User: The target is the bacterial ATP synthase epsilon chain.

Target sequence: MATLHLKIVTPEQLFLEEDVEAVNVQTSEGELGILPHHANLMARLSPGELRIKKGSKEDRLASGGGFLQMVDNNLTIMTDLAVSEENINEKAVEEALKRAQEALKQKQTLSDEEYATTLAIIEKSAAQLKIKRRHRKNY

Starting minibinder sequence: MTVEEVIKGFRETRESLLRLKAKMEKNPVTKEDVEELSRLANRQFELYLEEIEVIKKEKIPPETLRELKKYRRRLFQAMQDAVDVVAAKR

Here is the predicted structure of the unmutated complex.
């Protein structure tokens, strides 16, 4: 089975380095499916669902924003969040989202960096909740 | 690498990204520009890995950790901004 070499890096760790059969990501231009030997590309990663297929398994992650590049069958994803679906703490994420939304009510007291950070937290939290809650929608 | 070398790497890589971004905003994006952006992305990746190792090996004061995170975040944003310019010029 053909594979591509995947690396996912966050500020805290090399989250994953593996040979995989497919990766689906959210980009600024929509969802993109990346297969082995895909043409070289660079794209902005949008907060959302990241899916990884290896054999019969498909893993789901919540990712933040960032970027990705595919060069010579190596896919590198740099993102400010990567968390497996099973490790999402919904209550903690809801609390983080609430705090970030409250901080935005006083945006005139935030530096440009603090504002961007607050928006990123909101987007990452929304992505995590969407993934965690999708089963509730189907049931 | 030391903490100061990682911080210096973050700053220098960001400066290169800002210069490349400015060039791409004023001119058509060339193949060489995309290749340079890719090289800077690889450099950022290497720096992230070095930061992880430095934090594991050293007892970093909280103030220094905040500075490190600040410079890392600034580089991350600069990369996203540069990638956005490439996307916008298609």
């Amino acid at each position: 089975m053909a594979t591509l070499h995947l690396k996912i890096v966050t500020p805290e760790q090399l989250f994953l380095e593996e040979d995989v059969e497919a990766v689906n990501v959210q980009t600024s231009e929509g969802e993109l499916g990346i297969l082995p030997h895909h043409a070289n590309l660079m794209a902005r990663l949008s907060p959302g669902e990241l899916r990884i297929k290896k054999g019969s398994k498909e893993d789901r992650l919540a990712s933040g924003g960032g970027f990705l590049q595919m060069v010579d069958n190596n896919l590198t994803i740099m993102t400010d969040l990567a968390v497996s679906e099973e490790n999402i703490n919904e209550k903690a994420v809801e609390e983080a989202l609430k705090r970030a939304q409250e901080a935005l009510k006083q945006k005139q007291t935030l530096s440009d960096e603090e504002y961007a950070t607050t928006l990123a937290i909101i987007e990452k939290s929304a992505a995590q909740l969407k993934i965690k809650r999708r089963h509730r929608k189907n049931y | 690498m030391t903490v100061e070398e990682v911080i210096k790497g973050f700053r220098e890589t960001r400066e290169s990204l800002l210069r490349l971004k400015a060039k791409m905003e004023k001119n058509p994006v060339t193949k060489e520009d995309v290749e340079e952006l890719s090289r800077l992305a690889n450099r950022q990746f290497e720096l992230y890995l070095e930061e992880i190792e430095v934090i594991k090996k050293e007892k970093i004061p909280p103030e220094t950790l905040r500075e490190l995170k600040k410079y890392r975040r600034r580089l991350f944003q600069a990369m996203q901004d540069a990638v956005d310019v490439v996307a916008a010029k298609r």

Advisor: All structures and binding outcomes here are computed predictions, not measurements.

User: The first candidate has methionine in place of the binder's Arg90, a loop residue that forms a salt bridge with target Glu29. What happens?

Advisor: The modelled interaction gets much weaker, so the starting design remains the baseline. Met90 makes no lasting contact with the target, probably because a neutral side chain has no charge to hold it near Glu29.

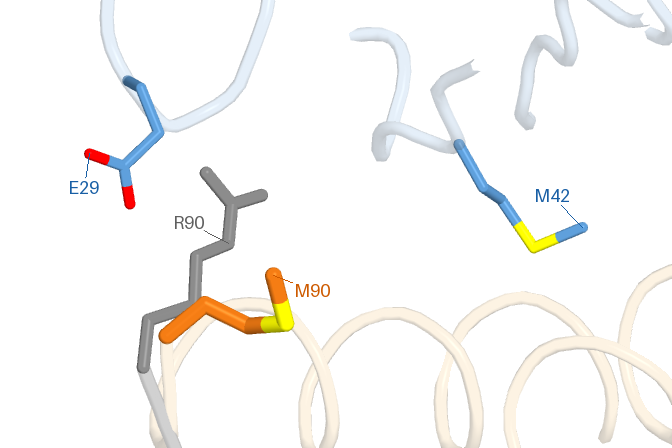
Methionine (orange) in place of binder Arg90 (gray), with target Glu29 and Met42 in blue. These views use one predicted model apiece and draw its polar contacts as dashes; the text counts only contacts that most of the models share.

User: What about phenylalanine in place of Tyr48, on the binder's second helix? The tyrosine lies against target Val9, Thr10, Pro11 and Met78.

Advisor: This weakens the modelled interaction, and Tyr48 stays. Phe48 keeps Val9 and Met78 but loses Thr10 and Pro11, although binder Phe76 now reaches Met78. The hydroxyl seems to help the ring cover this patch.

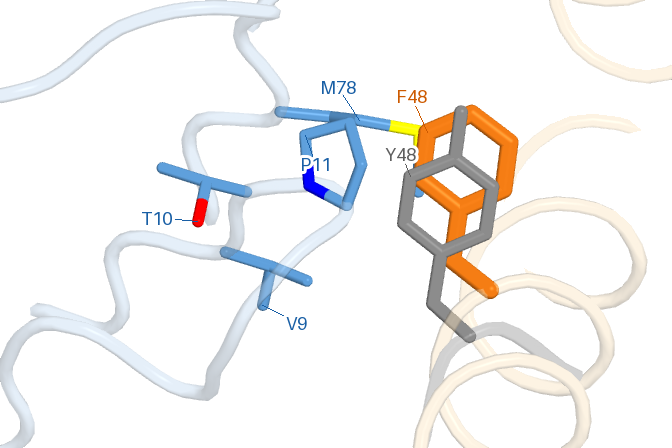
Phenylalanine in place of Tyr48, with target Val9, Thr10, Pro11 and Met78.

User: On the binder's third helix, Asp84 touches target Arg44 and forms a salt bridge with it. How does tyrosine fare in its place?

Advisor: The modelled interaction is far weaker, and the baseline holds. Tyr84 still rests against Arg44, but that contact apparently cannot replace the charge pair in this design.

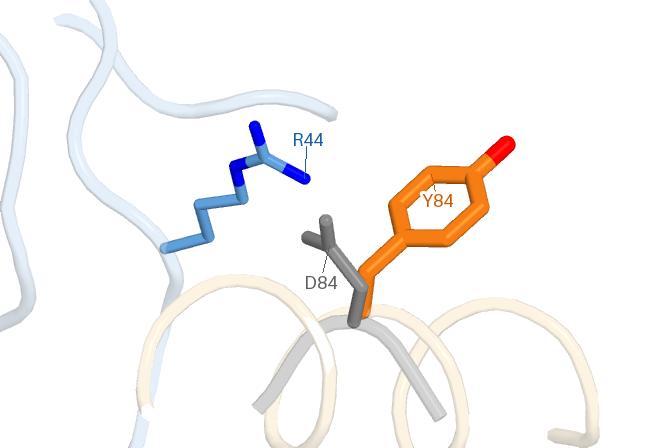
Tyrosine in place of Asp84, with target Arg44.

User: And tyrosine in place of the binder's Ile52, which meets target Glu12 and Gln13 from the second helix?

Advisor: The modelled interaction weakens sharply, so Ile52 stays. No reliable bound arrangement emerges. The ring may be too bulky here, though there are no contacts to confirm it.

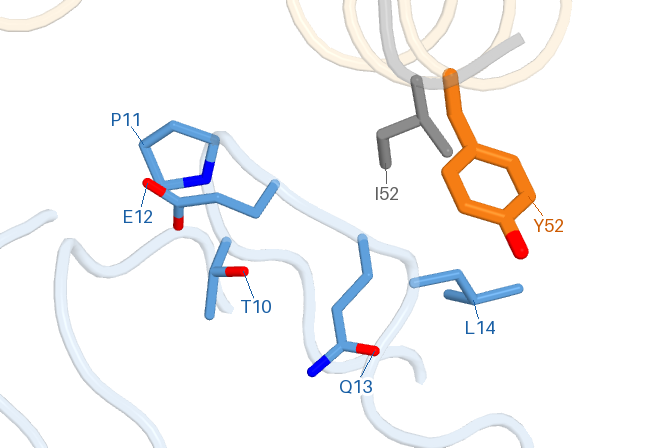
Tyrosine in place of Ile52, with target residues Thr10 through Leu14.

User: Binder Val83, on the third helix, sits against target Met42, Ala43 and Arg44. What does tryptophan do in its place?

Advisor: It makes the modelled interaction much weaker and is dropped. The binder's placement becomes uncertain, perhaps because the large indole does not fit the space valine occupies.

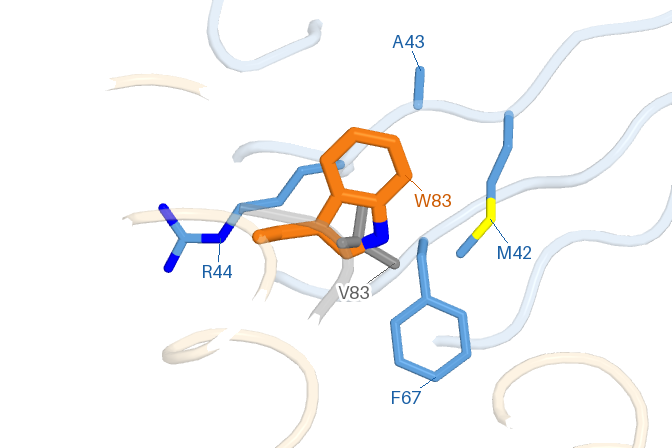
Tryptophan in place of Val83, with target Met42, Ala43, Arg44 and Phe67.

User: What of lysine in place of Arg72, on the same helix, where the arginine touches target Pro11?

Advisor: The modelled interaction gets far weaker, so Arg72 remains. Lys72 keeps the positive charge, still touches Pro11 and even adds a hydrogen bond to its backbone. The contacts do not explain this loss.

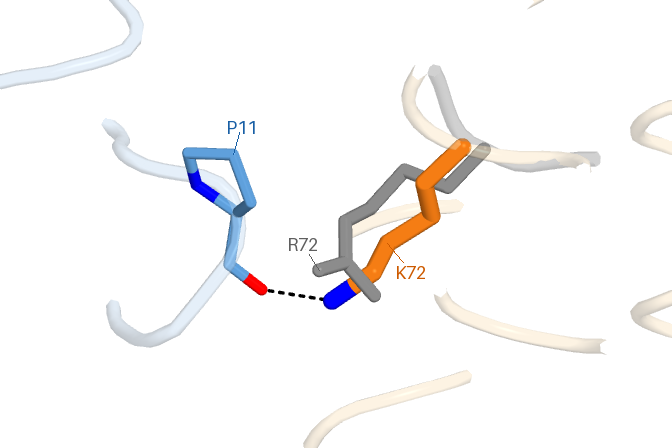
Lysine in place of Arg72, with target Pro11.

User: Suppose arginine goes in place of the binder's Ala41, which faces target Phe67 from the second helix?

Advisor: The result is a much weaker modelled interaction, and Ala41 is kept. The complex cannot be predicted with confidence. A long, charged side chain plausibly crowds a spot where a methyl group meets the aromatic ring.

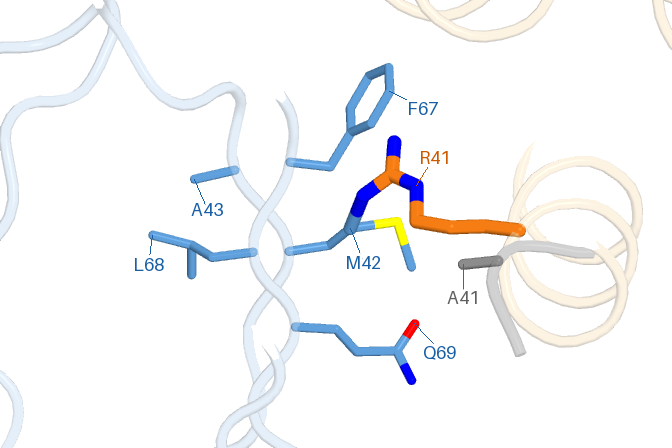
Arginine in place of Ala41, with target Met42, Ala43, Phe67, Leu68 and Gln69.

User: How about tyrosine in place of Phe45? This ring on the binder's second helix covers the target strand residues Lys7, Val9, Thr76 and Met78.

Advisor: The modelled interaction gets stronger, and this candidate becomes the baseline. Tyr45 touches the same residues, while binder Gln80 gains a hydrogen bond to target Arg44. The hydroxyl may suit the partly polar surroundings of Lys7 and Thr76, though it shows no hydrogen bond of its own to the target.

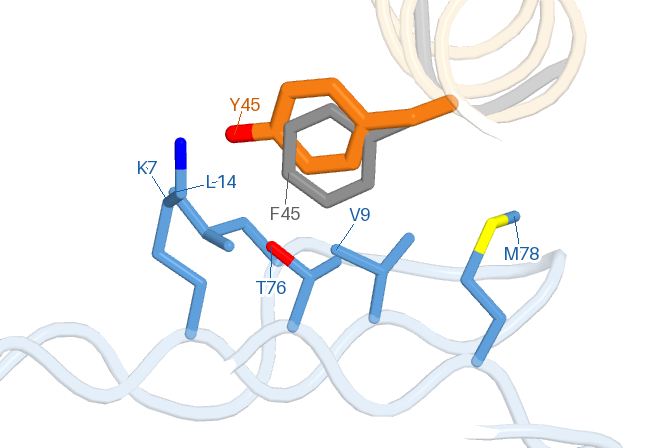
Tyrosine in place of Phe45, with target Lys7, Val9, Leu14, Thr76 and Met78.

User: With Tyr45 carried forward, what about tryptophan in place of binder Val83, the neighbour of target Met42, Ala43 and Arg44?

Advisor: Again the modelled interaction is far weaker, and the baseline stands. There is still no dependable bound structure, which suggests that Tyr45 does nothing to make room for the indole.

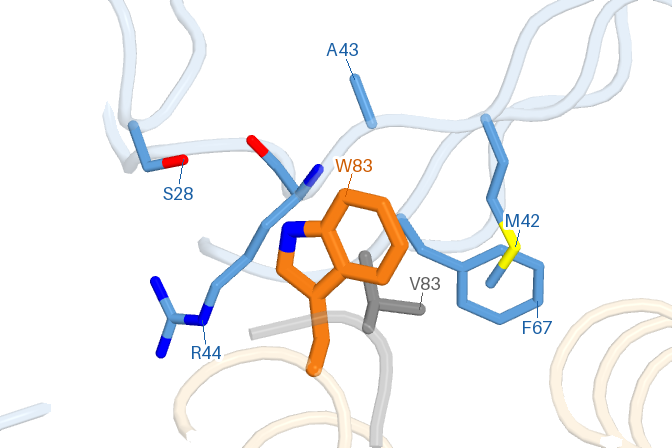
Tryptophan in place of Val83, with target Ser28, Met42, Ala43, Arg44 and Phe67.

User: And leucine in place of Val83, at that same patch?

Advisor: Leucine strengthens the modelled interaction and joins Tyr45 in the baseline. It keeps target Met42 and Arg44 and trades Ala43 for Phe67. Binder Ala87 now touches target Glu29, while binder Gln80 loses its hydrogen bond to Arg44. A somewhat longer aliphatic chain probably reaches Phe67 without tryptophan's crowding.

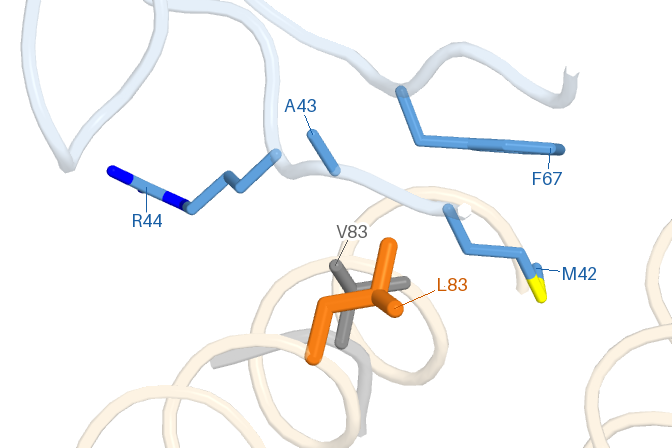
Leucine in place of Val83, with target Met42, Ala43, Arg44 and Phe67.

User: Gln80, on the binder's third helix, now touches target Arg44 and Gly66 and hydrogen-bonds to the Gly66 backbone. What happens with arginine in its place?

Advisor: The modelled interaction becomes much weaker, so Gln80 stays. Arg80 touches both residues but loses the hydrogen bond, and binder Ala87 parts from target Glu29. The new positive charge lies close to Arg44, making repulsion a likely cause.

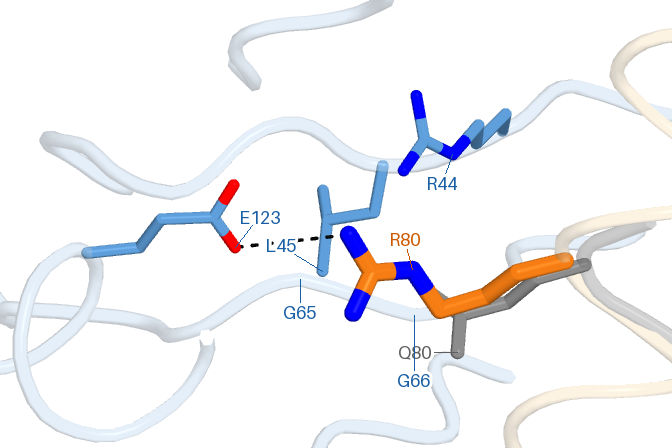
Arginine in place of Gln80, with target Arg44, Leu45, Gly65, Gly66 and Glu123.

User: What about glycine in place of binder Ile52, beside target Glu12 and Gln13?

Advisor: That greatly weakens the modelled interaction and is not kept. The binding geometry is unresolved. Glycine removes the side chain and may loosen the helix, and since tyrosine also fares badly, the position seems to prefer intermediate bulk.

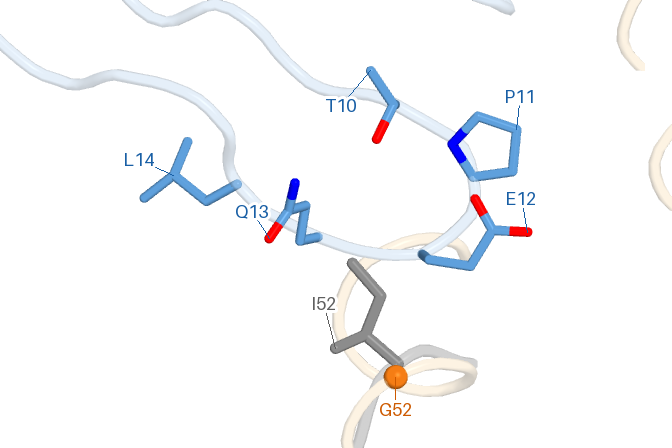
Glycine in place of Ile52, with target residues Thr10 through Leu14.

User: Ser38, on the binder's second helix, hydrogen-bonds to target Gln69. How does leucine do in its place?

Advisor: The modelled interaction comes out far weaker, leaving Ser38 in the baseline. The binder has no trustworthy placement. Leucine's side chain cannot make that hydrogen bond, and its size may add to the cost.

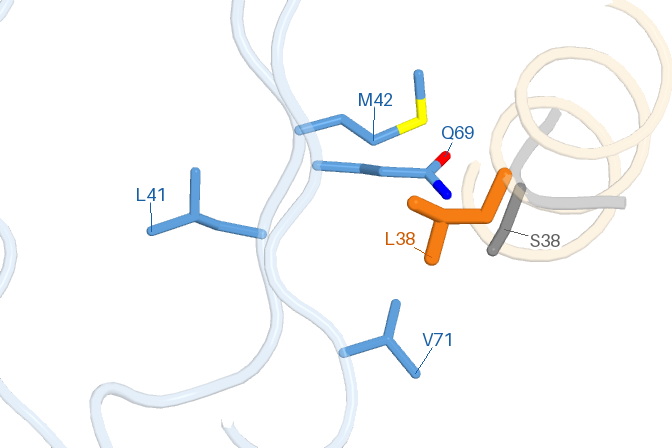
Leucine in place of Ser38, with target Leu41, Met42, Gln69 and Val71.

User: And tryptophan in place of binder Asp84, which lies against target Arg44 and pairs with its charge?

Advisor: The modelled interaction weakens greatly, so Asp84 stays. The predicted complex is too uncertain to read. Losing the salt bridge while adding bulk may be more than this baseline can absorb.

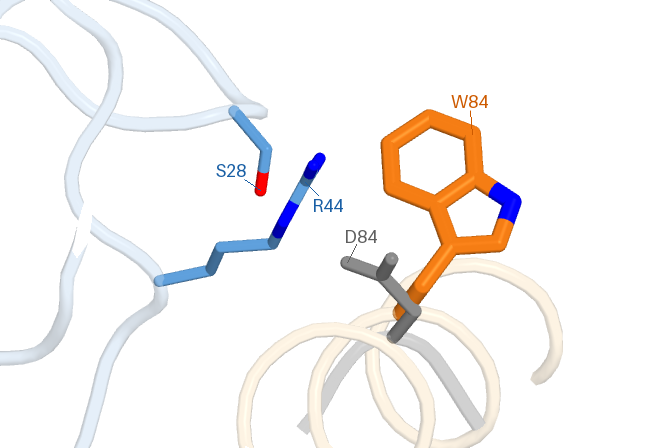
Tryptophan in place of Asp84, with target Ser28 and Arg44.

User: What about tyrosine in place of Gln44, which contacts target Phe67 and Met78 from the binder's second helix?

Advisor: The modelled interaction is about the same, and the baseline keeps Gln44. Tyr44 has the same partners. Binder Tyr48 gains hydrogen bonds to the backbone of target Thr10, Gln13 and Leu14 but leaves Met78, and binder Tyr45 loses target Lys7 and Thr76. The gains and losses appear to cancel.

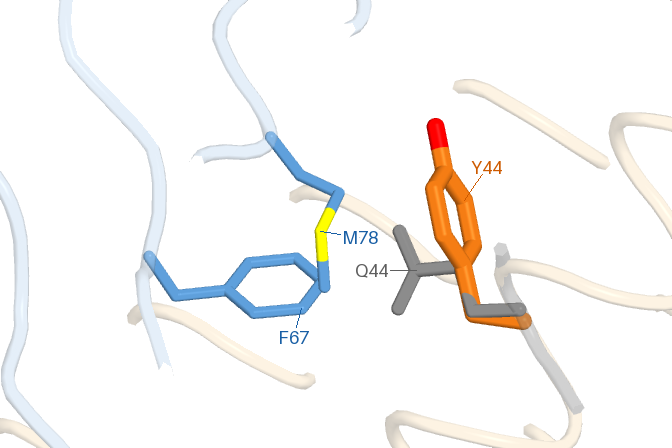
Tyrosine in place of Gln44, with target Phe67 and Met78.

User: Phe76, on the binder's third helix, rests on target Gly65, Gly66, Thr79 and Asp80. What does methionine do in its place?

Advisor: It gives a stronger modelled interaction and enters the baseline. Met76 keeps Gly66 and exchanges the others for target Phe67 and Met78, so its flexible chain may be finding better hydrophobic company. Binder Arg73 also gains a salt bridge to target Glu113 and touches Ala116, which could contribute. Meanwhile, binder Leu83 and Ala87 lose target Arg44 and Glu29 respectively, and binder Asp84 retains only its salt bridge.

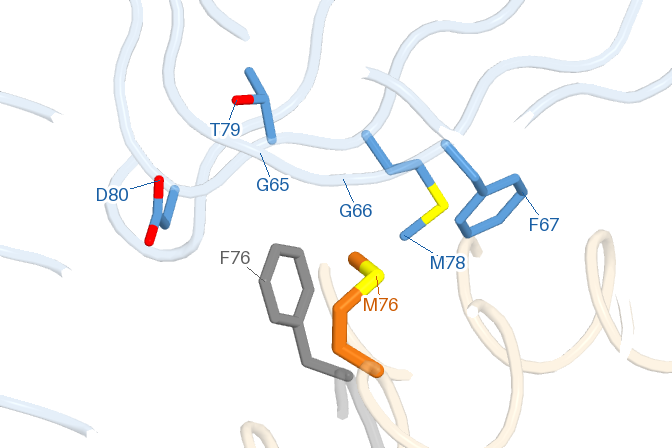
Methionine in place of Phe76, with target Gly65, Gly66, Phe67, Met78, Thr79 and Asp80.

User: On this baseline, what about tryptophan in place of Asp84, with its salt bridge to target Arg44?

Advisor: The modelled interaction is essentially unchanged, so Asp84 is retained. The salt bridge goes, but Trp84 leans on Arg44 and binder Leu83 regains contact with it. The same substitution is costly alongside Phe76, so Met76 seems to make this position more forgiving, perhaps by shifting how the helix sits.

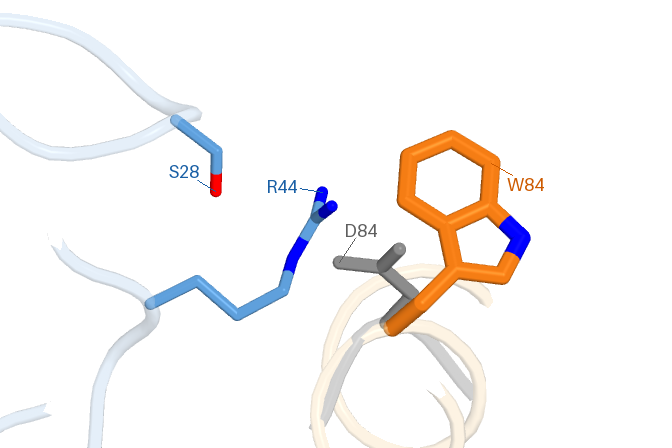
Tryptophan in place of Asp84, shown with target Ser28 and Arg44.

User: Which design is best overall?

Advisor: The one with tyrosine in place of Phe45, methionine in place of Phe76 and leucine in place of Val83. Its modelled interaction is far stronger than the starting design's, and its interface is confidently predicted.

Its sequence: MTVEEVIKGFRETRESLLRLKAKMEKNPVTKEDVEELSRLANRQYELYLEEIEVIKKEKIPPETLRELKKYRRRLMQAMQDALDVVAAKR

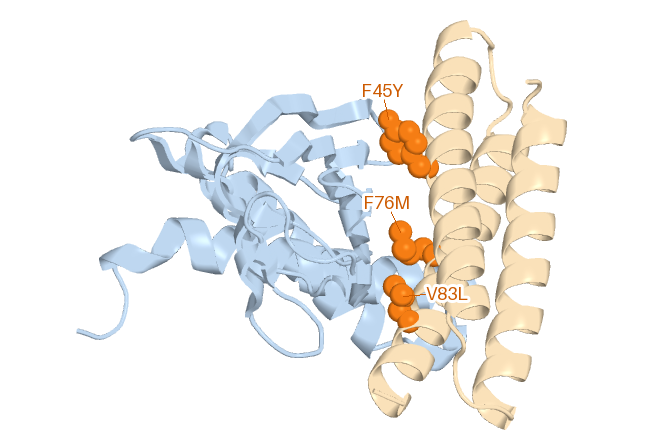
The whole final complex, with the target pale blue, the binder pale orange and the substituted side chains as orange spheres.

User: What does this target want from a binder?

Advisor: The predictions favor two helices covering the target's hydrophobic Val9, Met42, Phe67 and Met78. On the binder, that means tyrosine over phenylalanine at 45 and 48, flexible methionine at 76, leucine at 83 and a small alanine at 41, with medium-sized isoleucine at 52 beside the target's Pro11 loop.

Around these, they favor matched polar groups: binder Ser38 with target Gln69, Gln80 with the target's Gly66 backbone, Arg90 with target Glu29, and Asp84 with target Arg44, though tryptophan is tolerated at 84 once Met76 is present. Arginine is preferred to lysine at 72, while position 44 accepts glutamine or tyrosine.

They disfavor tryptophan at 83, arginine at 41, leucine at 38, tyrosine or glycine at 52, uncharged methionine at 90, and a positive charge at 80 next to the target's Arg44.